A nanobody against a DUF559 domain-containing protein

Target sequence: MQRQWTRARQLRNASTDAERRLWYFLRRRQLAGHRFRRQYPLAGYIVDFICVPARLVIELDGGQHLDAIEYDERRSAALQREGYRVLRFWNDDVLLRTDDVMREIFRVLEEKSEA

Starting nanobody, numbered sequentially along the chain: QVQLVETGGGLVQAGGSLRLSCAASGRTSSIGNMAWFRQAPGTEREFVALISVAGGTRYADSVKGRFVISRDNDKNMAYLQMNSLKSEDTAIYYCGARLYTKRPGDGGPERYDYWGQGTQVTVSS

Backbone model:
């Protein structure tokens, strides 16, 4: 029990750190003028980050003790029905490979809609 | 629609090396994680390695330190460098791709959206 509580705190701390790190680079239209918002209600869910004009949602994932496959599929389907693309990154990628994460977000933002 | 084609399989002596390649074509801009799985006769498809779009990697314990996964996002390629091969590595190796809309996690083969046809790797003792 004590070990499990400590692990849960470590996972929450890493998730918070990743969210703050990514927000630092997304805020104030720093990424090619795109406006992001965080903790945004959409389709009955609260999404981590969103750019409404680009219809892009970004979600961060710690990888353990998280949602069931069915919940993930329902969530993704609901967001896609609203016309949103969803990018998902591991917290470790955000914390350790931030430049690669930002490059991918930029690529998706600049990508034209596929037919 | 994404098509995946594996190459680089073959026959090799134990202790040898092979490099597998996976070429993706079609609507590749939707691809997130890419992975390698393997399957020996009479077994289930087994996870080998995965690589996220940002370059994060995970490996099965049985291949850590011997196999290295990499990718080239500009060329839509994933690679598996297999060193110090053992007879237990004999299998058909499959490349899998997972759409961005799915969580990146370590899930089994059911969490991958596209598969190649596989390439045979045979390690002689």
């Amino acid at each position: 029990m004590q070990r499990q509580w400590t692990r849960a705190r470590q996972l929450r701390n890493a998730s918070t750190d990743a969210e703050r790190r990514l927000w630092y680079f997304l805020r104030r239209r720093q990424l090619a003028g795109h406006r992001f918002r965080r903790q945004y209600p959409l389709a009955g869910y609260i999404v981590d980050f969103i750019c409404v004009p680009a219809r892009l949602v970004i979600e961060l994932d710690g990888g353990q003790h998280l949602d069931a496959i069915e919940y993930d599929e329902r969530r993704s389907a609901a967001l896609q029905r609203e016309g949103y693309r969803v990018l998902r990154f591991w917290n470790d990628d955000v914390l350790l490979r931030t430049d690669d994460v930002m490059r991918e977000i930029f690529r998706v933002l600049e990508e034209k809609s596929e037919a | 629609q994404v098509q995946l084609v594996e190459t680089g399989g073959g026959l090799v002596q134990a202790g040898g090396s092979l490099r597998l390649s996976c070429a993706a074509s079609g609507r590749t801009s939707s691809i997130g994680n890419m992975a390698w799985f393997r399957q020996a006769p009479g077994t289930e498809r087994e996870f080998v390695a995965l690589i996220s779009v940002a370059g994060g990697t995970r490996y099965a314990d049985s291949v850590k330190g011997r196999f290295v996964i990499s990718r080239d996002n500009d060329k839509n390629m994933a690679y598996l460098q297999m060193n110090s091969l053992k007879s237990e590595d004999t299998a058909i190796y499959y490349c899998g791709a997972r759409l961005y809309t799915k969580r990146p996690g370590d899930g089994g083969p059911e969490r991958y959206d596209y598969w190649g046809q596989g390439t045979q790797v045979t390690v002689s003792s």

All structures and binding outcomes here are computational predictions, not experimental measurements.

1. Ser29 to Ala in CDR1, with Ala54 to His in CDR2, is strongly disfavored by the calculation. In the starting design, our incumbent, Ser29 hydrogen-bonds to target Glu111 and Ala54 rests against target Asp93. The variant cannot be placed reliably, so its contacts are unknown. Either the missing hydroxyl or the bulky imidazole could be responsible.

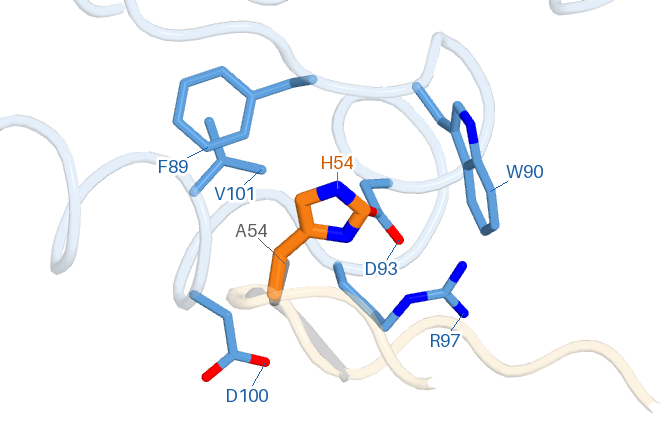
Ala54 to His on the earlier pose near target Asp93 and Val101, with the old side chain gray, the new one orange and target residues blue. Dashes in these pictures mark polar contacts in a single prediction; only those that persist from model to model count as bonds in the text.

2. With Ser52 to Asn in CDR2 and Arg111 to Thr in CDR3, predicted affinity is much lower. Ser52 lies against target Trp90 while hydrogen-bonding to Asp93, and Arg111 leans on target Ile69. No dependable binding mode emerges. Asparagine may not reproduce serine's geometry, and threonine lacks arginine's reach.

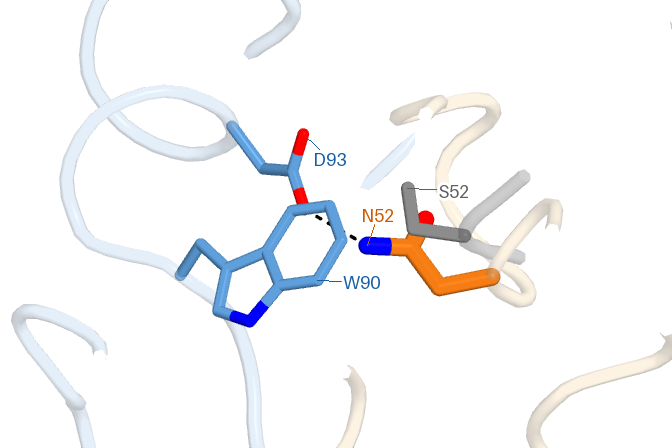
Ser52 to Asn beside target Trp90 and Asp93.

3. Ala54 to Met plus Gly55 to Tyr is predicted to diminish binding sharply. These CDR2 neighbors sit by target Asp93 and Arg97, respectively, with the glycine making only glancing contact. The variant's placement is uncertain; two large side chains may be more than this loop can accommodate.

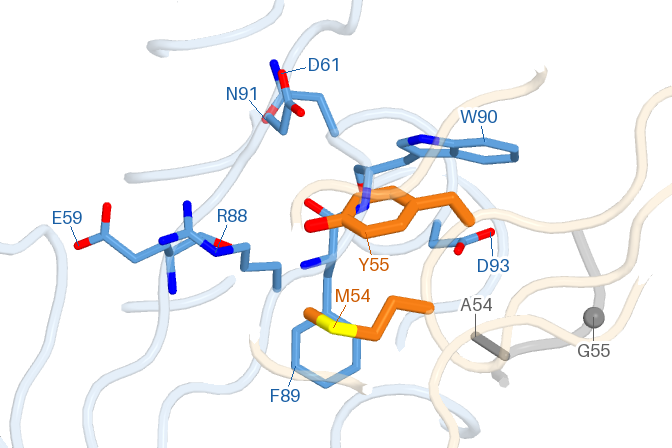
Ala54 to Met and Gly55 to Tyr on the earlier pose, with target Trp90, Asn91 and Asp93.

4. Leu50 to Ser and Ala54 to Gln in CDR2, with Lys102 to Asp in CDR3, give a variant far inferior by the score. Leu50 provides a hydrophobic contact to target Trp90, and Lys102 grazes target Arg88. Shrinking the leucine, enlarging the alanine and reversing a charge cannot be disentangled, and there is no trustworthy complex to inspect.

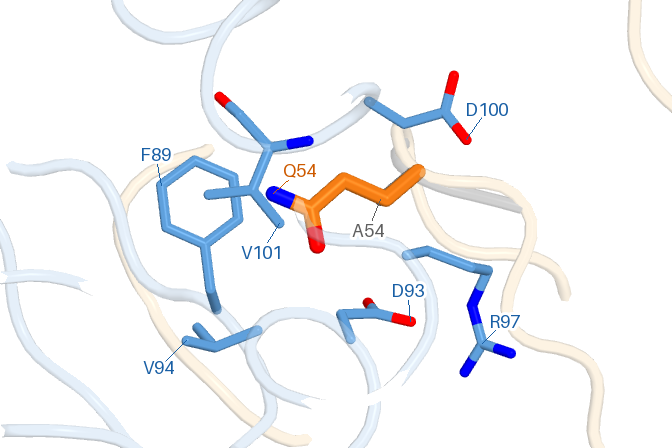
Ala54 to Gln on the earlier pose, near target Asp93, Arg97 and Val101.

5. The calculation heavily disfavors Ala54 to His combined with Thr101 to Leu in CDR3. Thr101 makes backbone hydrogen bonds to target Ser76 and Arg88 and touches Gln80, a polar setting that may suit leucine poorly. The docking is again unresolved, and His54, shared with the first variant, is also a suspect.

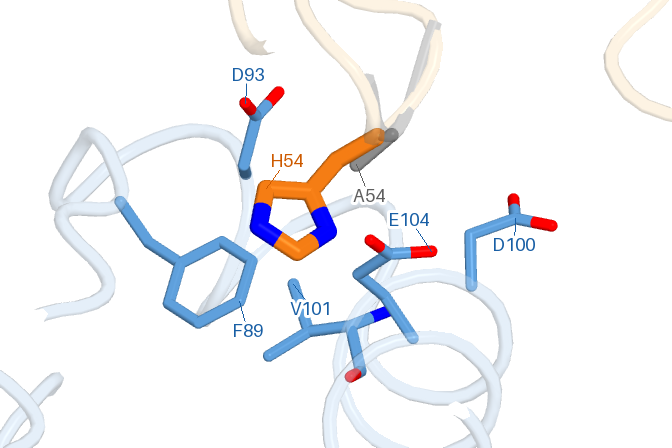
Ala54 to His on the earlier pose, among target Phe89, Asp93 and Val101.

6. Asn33 to Ser in CDR1 and Asp106 to Ser in CDR3 leave predicted affinity about unchanged. Asn33 only brushes target Trp90, Asp106 has no persistent partner, and neither serine finds one. Binder Gly56 gains a backbone hydrogen bond to target Asp93, without a net benefit. The incumbent stays.

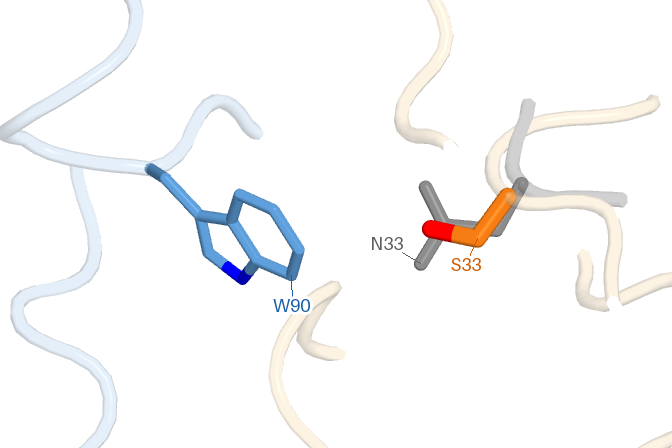
Asn33 to Ser near target Trp90.

7. Ser52 to Arg with Thr101 to Asp is predicted to weaken binding greatly. No convincing complex is found. Arginine could in principle pair with target Asp93, but it is probably too long for the spot serine occupies against Trp90. The effect of the new aspartate, near target Gln80 and Arg88, cannot be read separately.

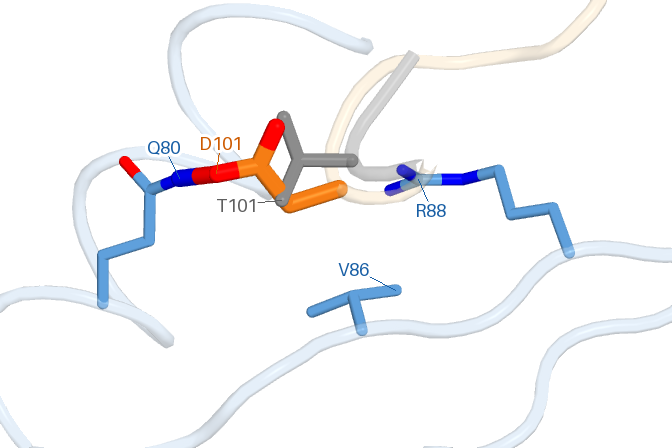
Thr101 to Asp with target Gln80, Val86 and Arg88.

8. Arg103 to His and Pro104 to His, both in CDR3, are roughly neutral by the score. Arg103's salt bridges to target Asp61 and Asp72 give way to a histidine that touches both and hydrogen-bonds to Asp61. Where Pro104 simply rests on target Asp61 and Trp90, His104 hydrogen-bonds to both and to the Arg88 backbone. Gains and losses may cancel, and neither swap is kept.

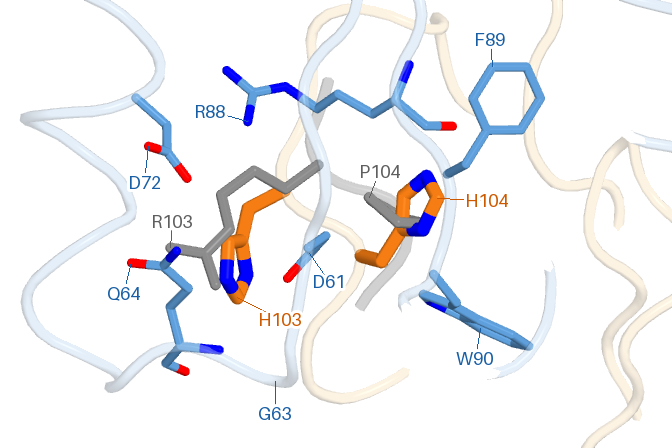
Arg103 to His and Pro104 to His, with target Asp61, Asp72, Arg88 and Trp90.

9. Predicted affinity is lower for Ser52 to Ala, Arg103 to Ile and Asp106 to Met. The first swap removes the hydroxyl that bonds to target Asp93, the second puts a hydrophobe by target Asp61 and Asp72, and the third alters a position with no regular contact. The resulting orientation is too uncertain to interpret.

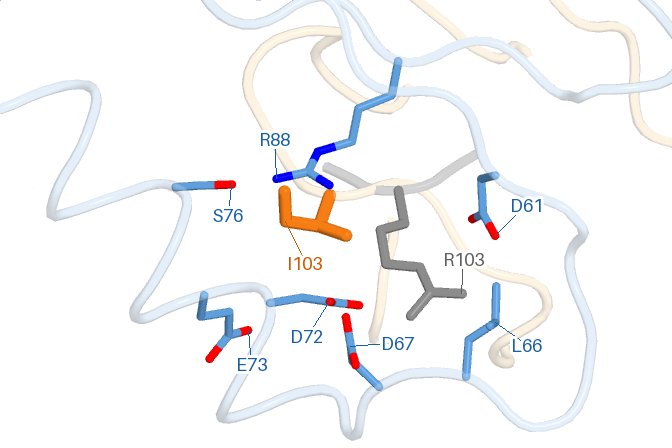
Arg103 to Ile on the earlier pose, near target Asp61, Asp72 and Arg88.

10. Val53 to Leu in CDR2, with Thr101 to Asp, is strongly favored by the calculation and becomes the incumbent. Leu53 keeps valine's contact with target Glu104 but gives up Phe89. Asp101 preserves the backbone bonds to target Ser76 and Arg88, now hydrogen-bonds to Gln80, and touches Val86. Binder Tyr100 gains a backbone-to-backbone bond with target Arg88 and a contact with Val108, while binder Pro104 reaches target Phe89.

CDR3 seems to seat better along the target's strand, though neither swap can claim sole credit. Since Asp101 works here, Arg52 looks the likelier problem in variant 7.

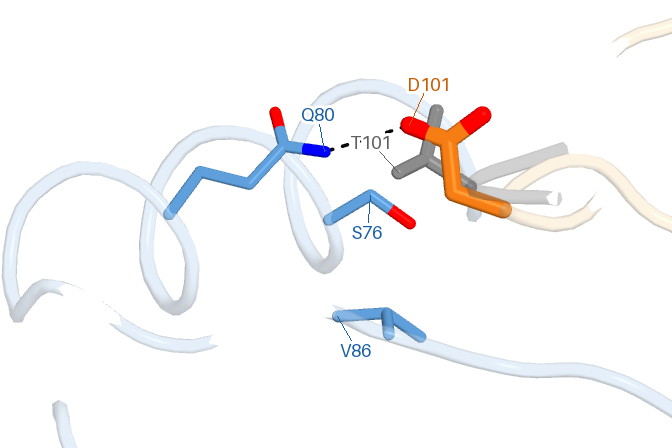
Thr101 to Asp beside target Ser76, Gln80 and Val86.

11. Arg58 to Lys in CDR2, with Asp101 to Ser, is far inferior to the new incumbent by the score. The binder shifts: Lys58 loses arginine's contact with target Trp90, and Ser101 retains only a faint touch on target Arg88. Binder Tyr100 lets go of target Arg88 and Val108, and Ala54 leaves target Asp100. The contacts do not explain why such modest swaps move the whole binder.

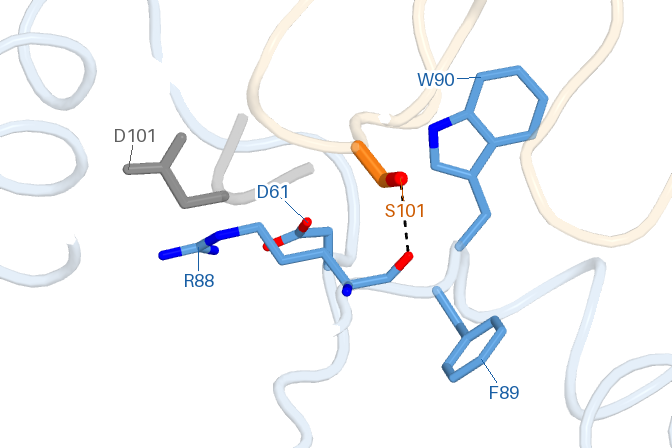
Asp101 to Ser, with the old binder laid onto the new pose, and target Asp61, Arg88 and Trp90.

12. Asn33 to Leu with Arg111 to Asn is predicted to diminish binding. Leu33 makes firmer contact with target Trp90, but Asn111 no longer reaches target Ile69. Binder Arg103 also loses its salt bridge to target Asp61, and Pro104 its contact with target Phe89. The long arginine at 111 may help hold CDR3 in place.

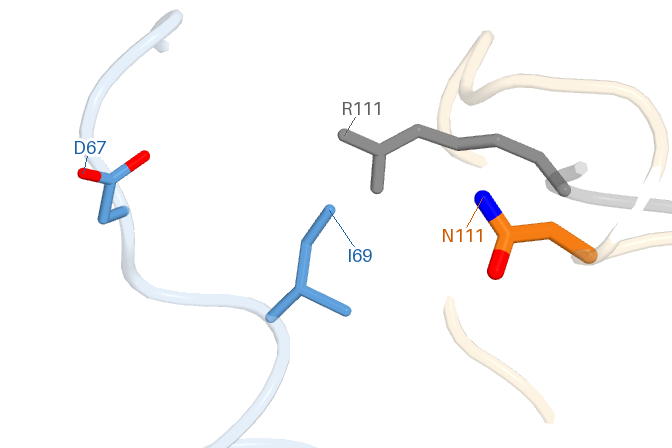
Arg111 to Asn near target Asp67 and Ile69.

13. For Arg58 to Lys, together with Arg98 to Met and Arg103 to Ala in CDR3, predicted affinity is higher, and all three are carried forward. Lys58 this time stays on target Trp90, and position 98 has no lasting target contact before or after. Ala103 gives up the salt bridges and merely skims target Asp61, Asp72 and Arg88. Those ion pairs appear dispensable, perhaps because burying charges has its own cost, but the contacts do not identify the source of the gain.

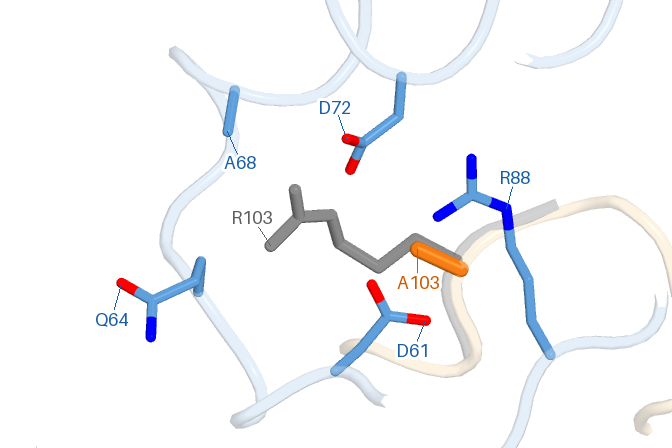
Arg103 to Ala with target Asp61, Asp72 and Arg88.

14. Asp101 to Ser plus Gly108 to Ser in CDR3 is predicted to boost binding, and takes over as the incumbent. Ser101 maintains aspartate's bonds to target Ser76, Arg88 and Gln80 and its contact with Val86, so the charge is not required. Ser108, like the glycine, does not engage the target, and binder Pro104 loses a backbone bond to target Trp90. The improvement has no evident contact explanation. Both swaps of variant 11 are now present, so their effect seems to depend on the rest of the sequence.

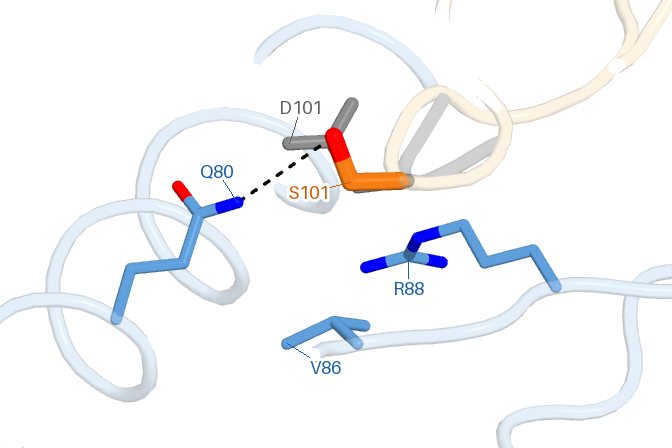
Asp101 to Ser beside target Gln80, Val86 and Arg88.

15. Ala54 to Asp with Ala103 to Phe is strongly disfavored by the calculation. Ala54 now nestles against target Asp93, Asp100 and Val101, where another carboxylate would probably be repelled. Phenylalanine adds a large ring by target Asp61 and Asp72. With no reliable model of the complex, both remain possible causes.

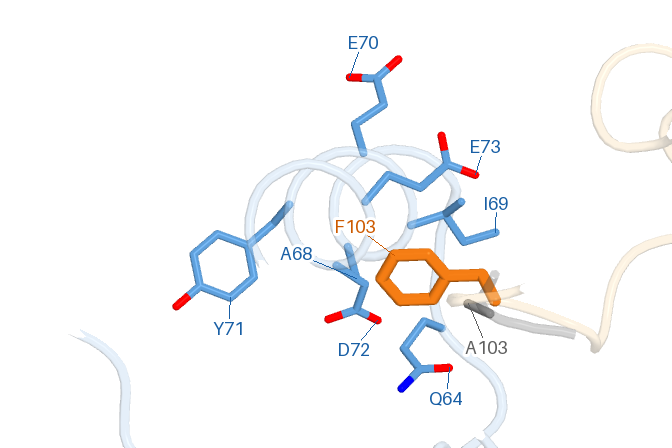
Ala103 to Phe on the earlier pose, near target Gln64, Ile69 and Asp72.

16. Predicted affinity falls steeply with Ser101 to Arg and Gly105 to Asn in CDR3. Arg101 keeps the backbone bond to target Arg88 and touches Ser76, but loses the hydrogen bonds to Ser76 and Gln80 and the Val86 contact. Asn105 drops glycine's light contacts with target Ile69 and Trp90. Binder Leu53 picks up target Phe89, which does not compensate. Arginine is plausibly too long for a site that accepts threonine, aspartate and serine.

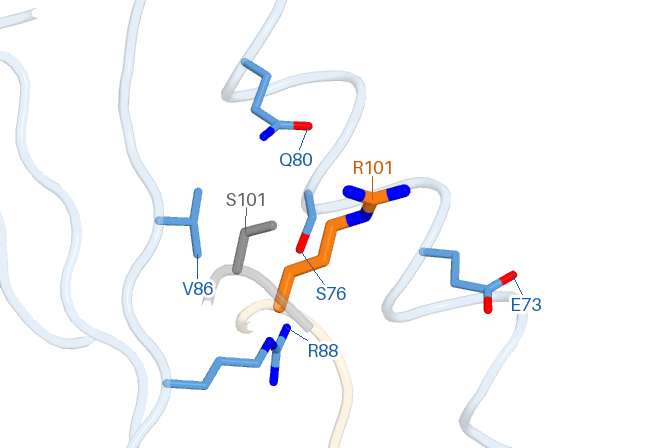
Ser101 to Arg among target Ser76, Gln80, Val86 and Arg88.

17. Leu53 to Met with Ala54 to Asn is much inferior by the score. Leu53 lies against target Glu104, next door to alanine's site on target Asp93, Asp100 and Val101. The variant finds no well-defined orientation, as with every other enlargement of Ala54, which suggests limited room there.

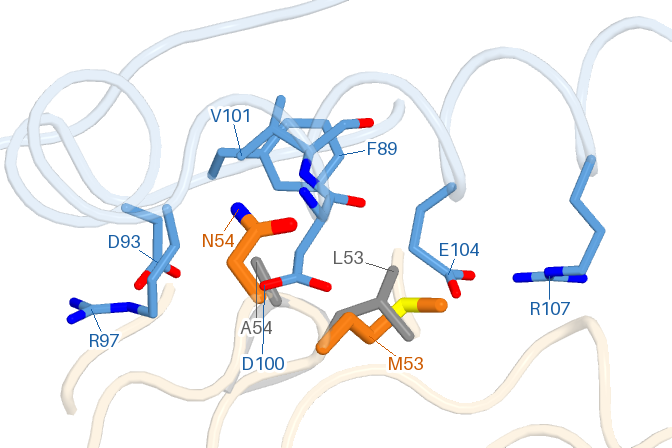
Leu53 to Met and Ala54 to Asn on the earlier pose, with target Asp93, Val101 and Glu104.

The best design is variant 14, far superior to the start in predicted affinity and with a confidently modelled interface. It differs by Val53 to Leu, Arg58 to Lys, Arg98 to Met, Thr101 to Ser, Arg103 to Ala and Gly108 to Ser.

Final sequence: QVQLVETGGGLVQAGGSLRLSCAASGRTSSIGNMAWFRQAPGTEREFVALISLAGGTKYADSVKGRFVISRDNDKNMAYLQMNSLKSEDTAIYYCGAMLYSKAPGDGSPERYDYWGQGTQVTVSS

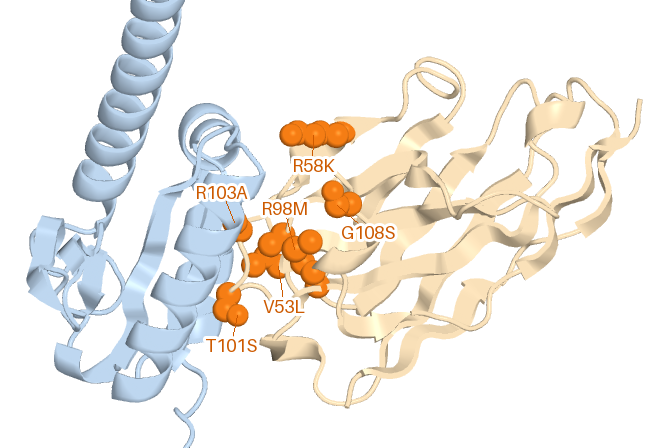
The final complex, with the target pale blue, the binder pale orange and the changed side chains as orange spheres.

The predictions favor a CDR3 laid along the target strand from Val86 to Trp90. Binder Tyr100 pairs its backbone with target Arg88 and contacts Val86, Leu87 and Val108. Binder position 101 suits a short polar residue, serine or aspartate, that can hydrogen-bond to target Gln80 while its backbone holds Ser76 and Arg88. Position 103 needs no positive charge, whereas binder Arg111 seems worth keeping for its reach to target Ile69 and salt bridge to Glu73.

Target Trp90 is the other focus, covered by binder Leu50, Ser52, Lys58 and Pro104. In CDR2 the calculation prefers a small hydroxyl at 52 for target Asp93, leucine at 53 against target Glu104, and alanine at 54. At the edges, binder Arg27 pairs with target Glu114 and framework Asn73 hydrogen-bonds to target Glu104.

The predictions argue against enlarging binder Ala54, replacing Ser52, shortening Arg111 or putting a bulky side chain at 101. Each of these was tested only alongside other swaps, so the case rests on recurring patterns.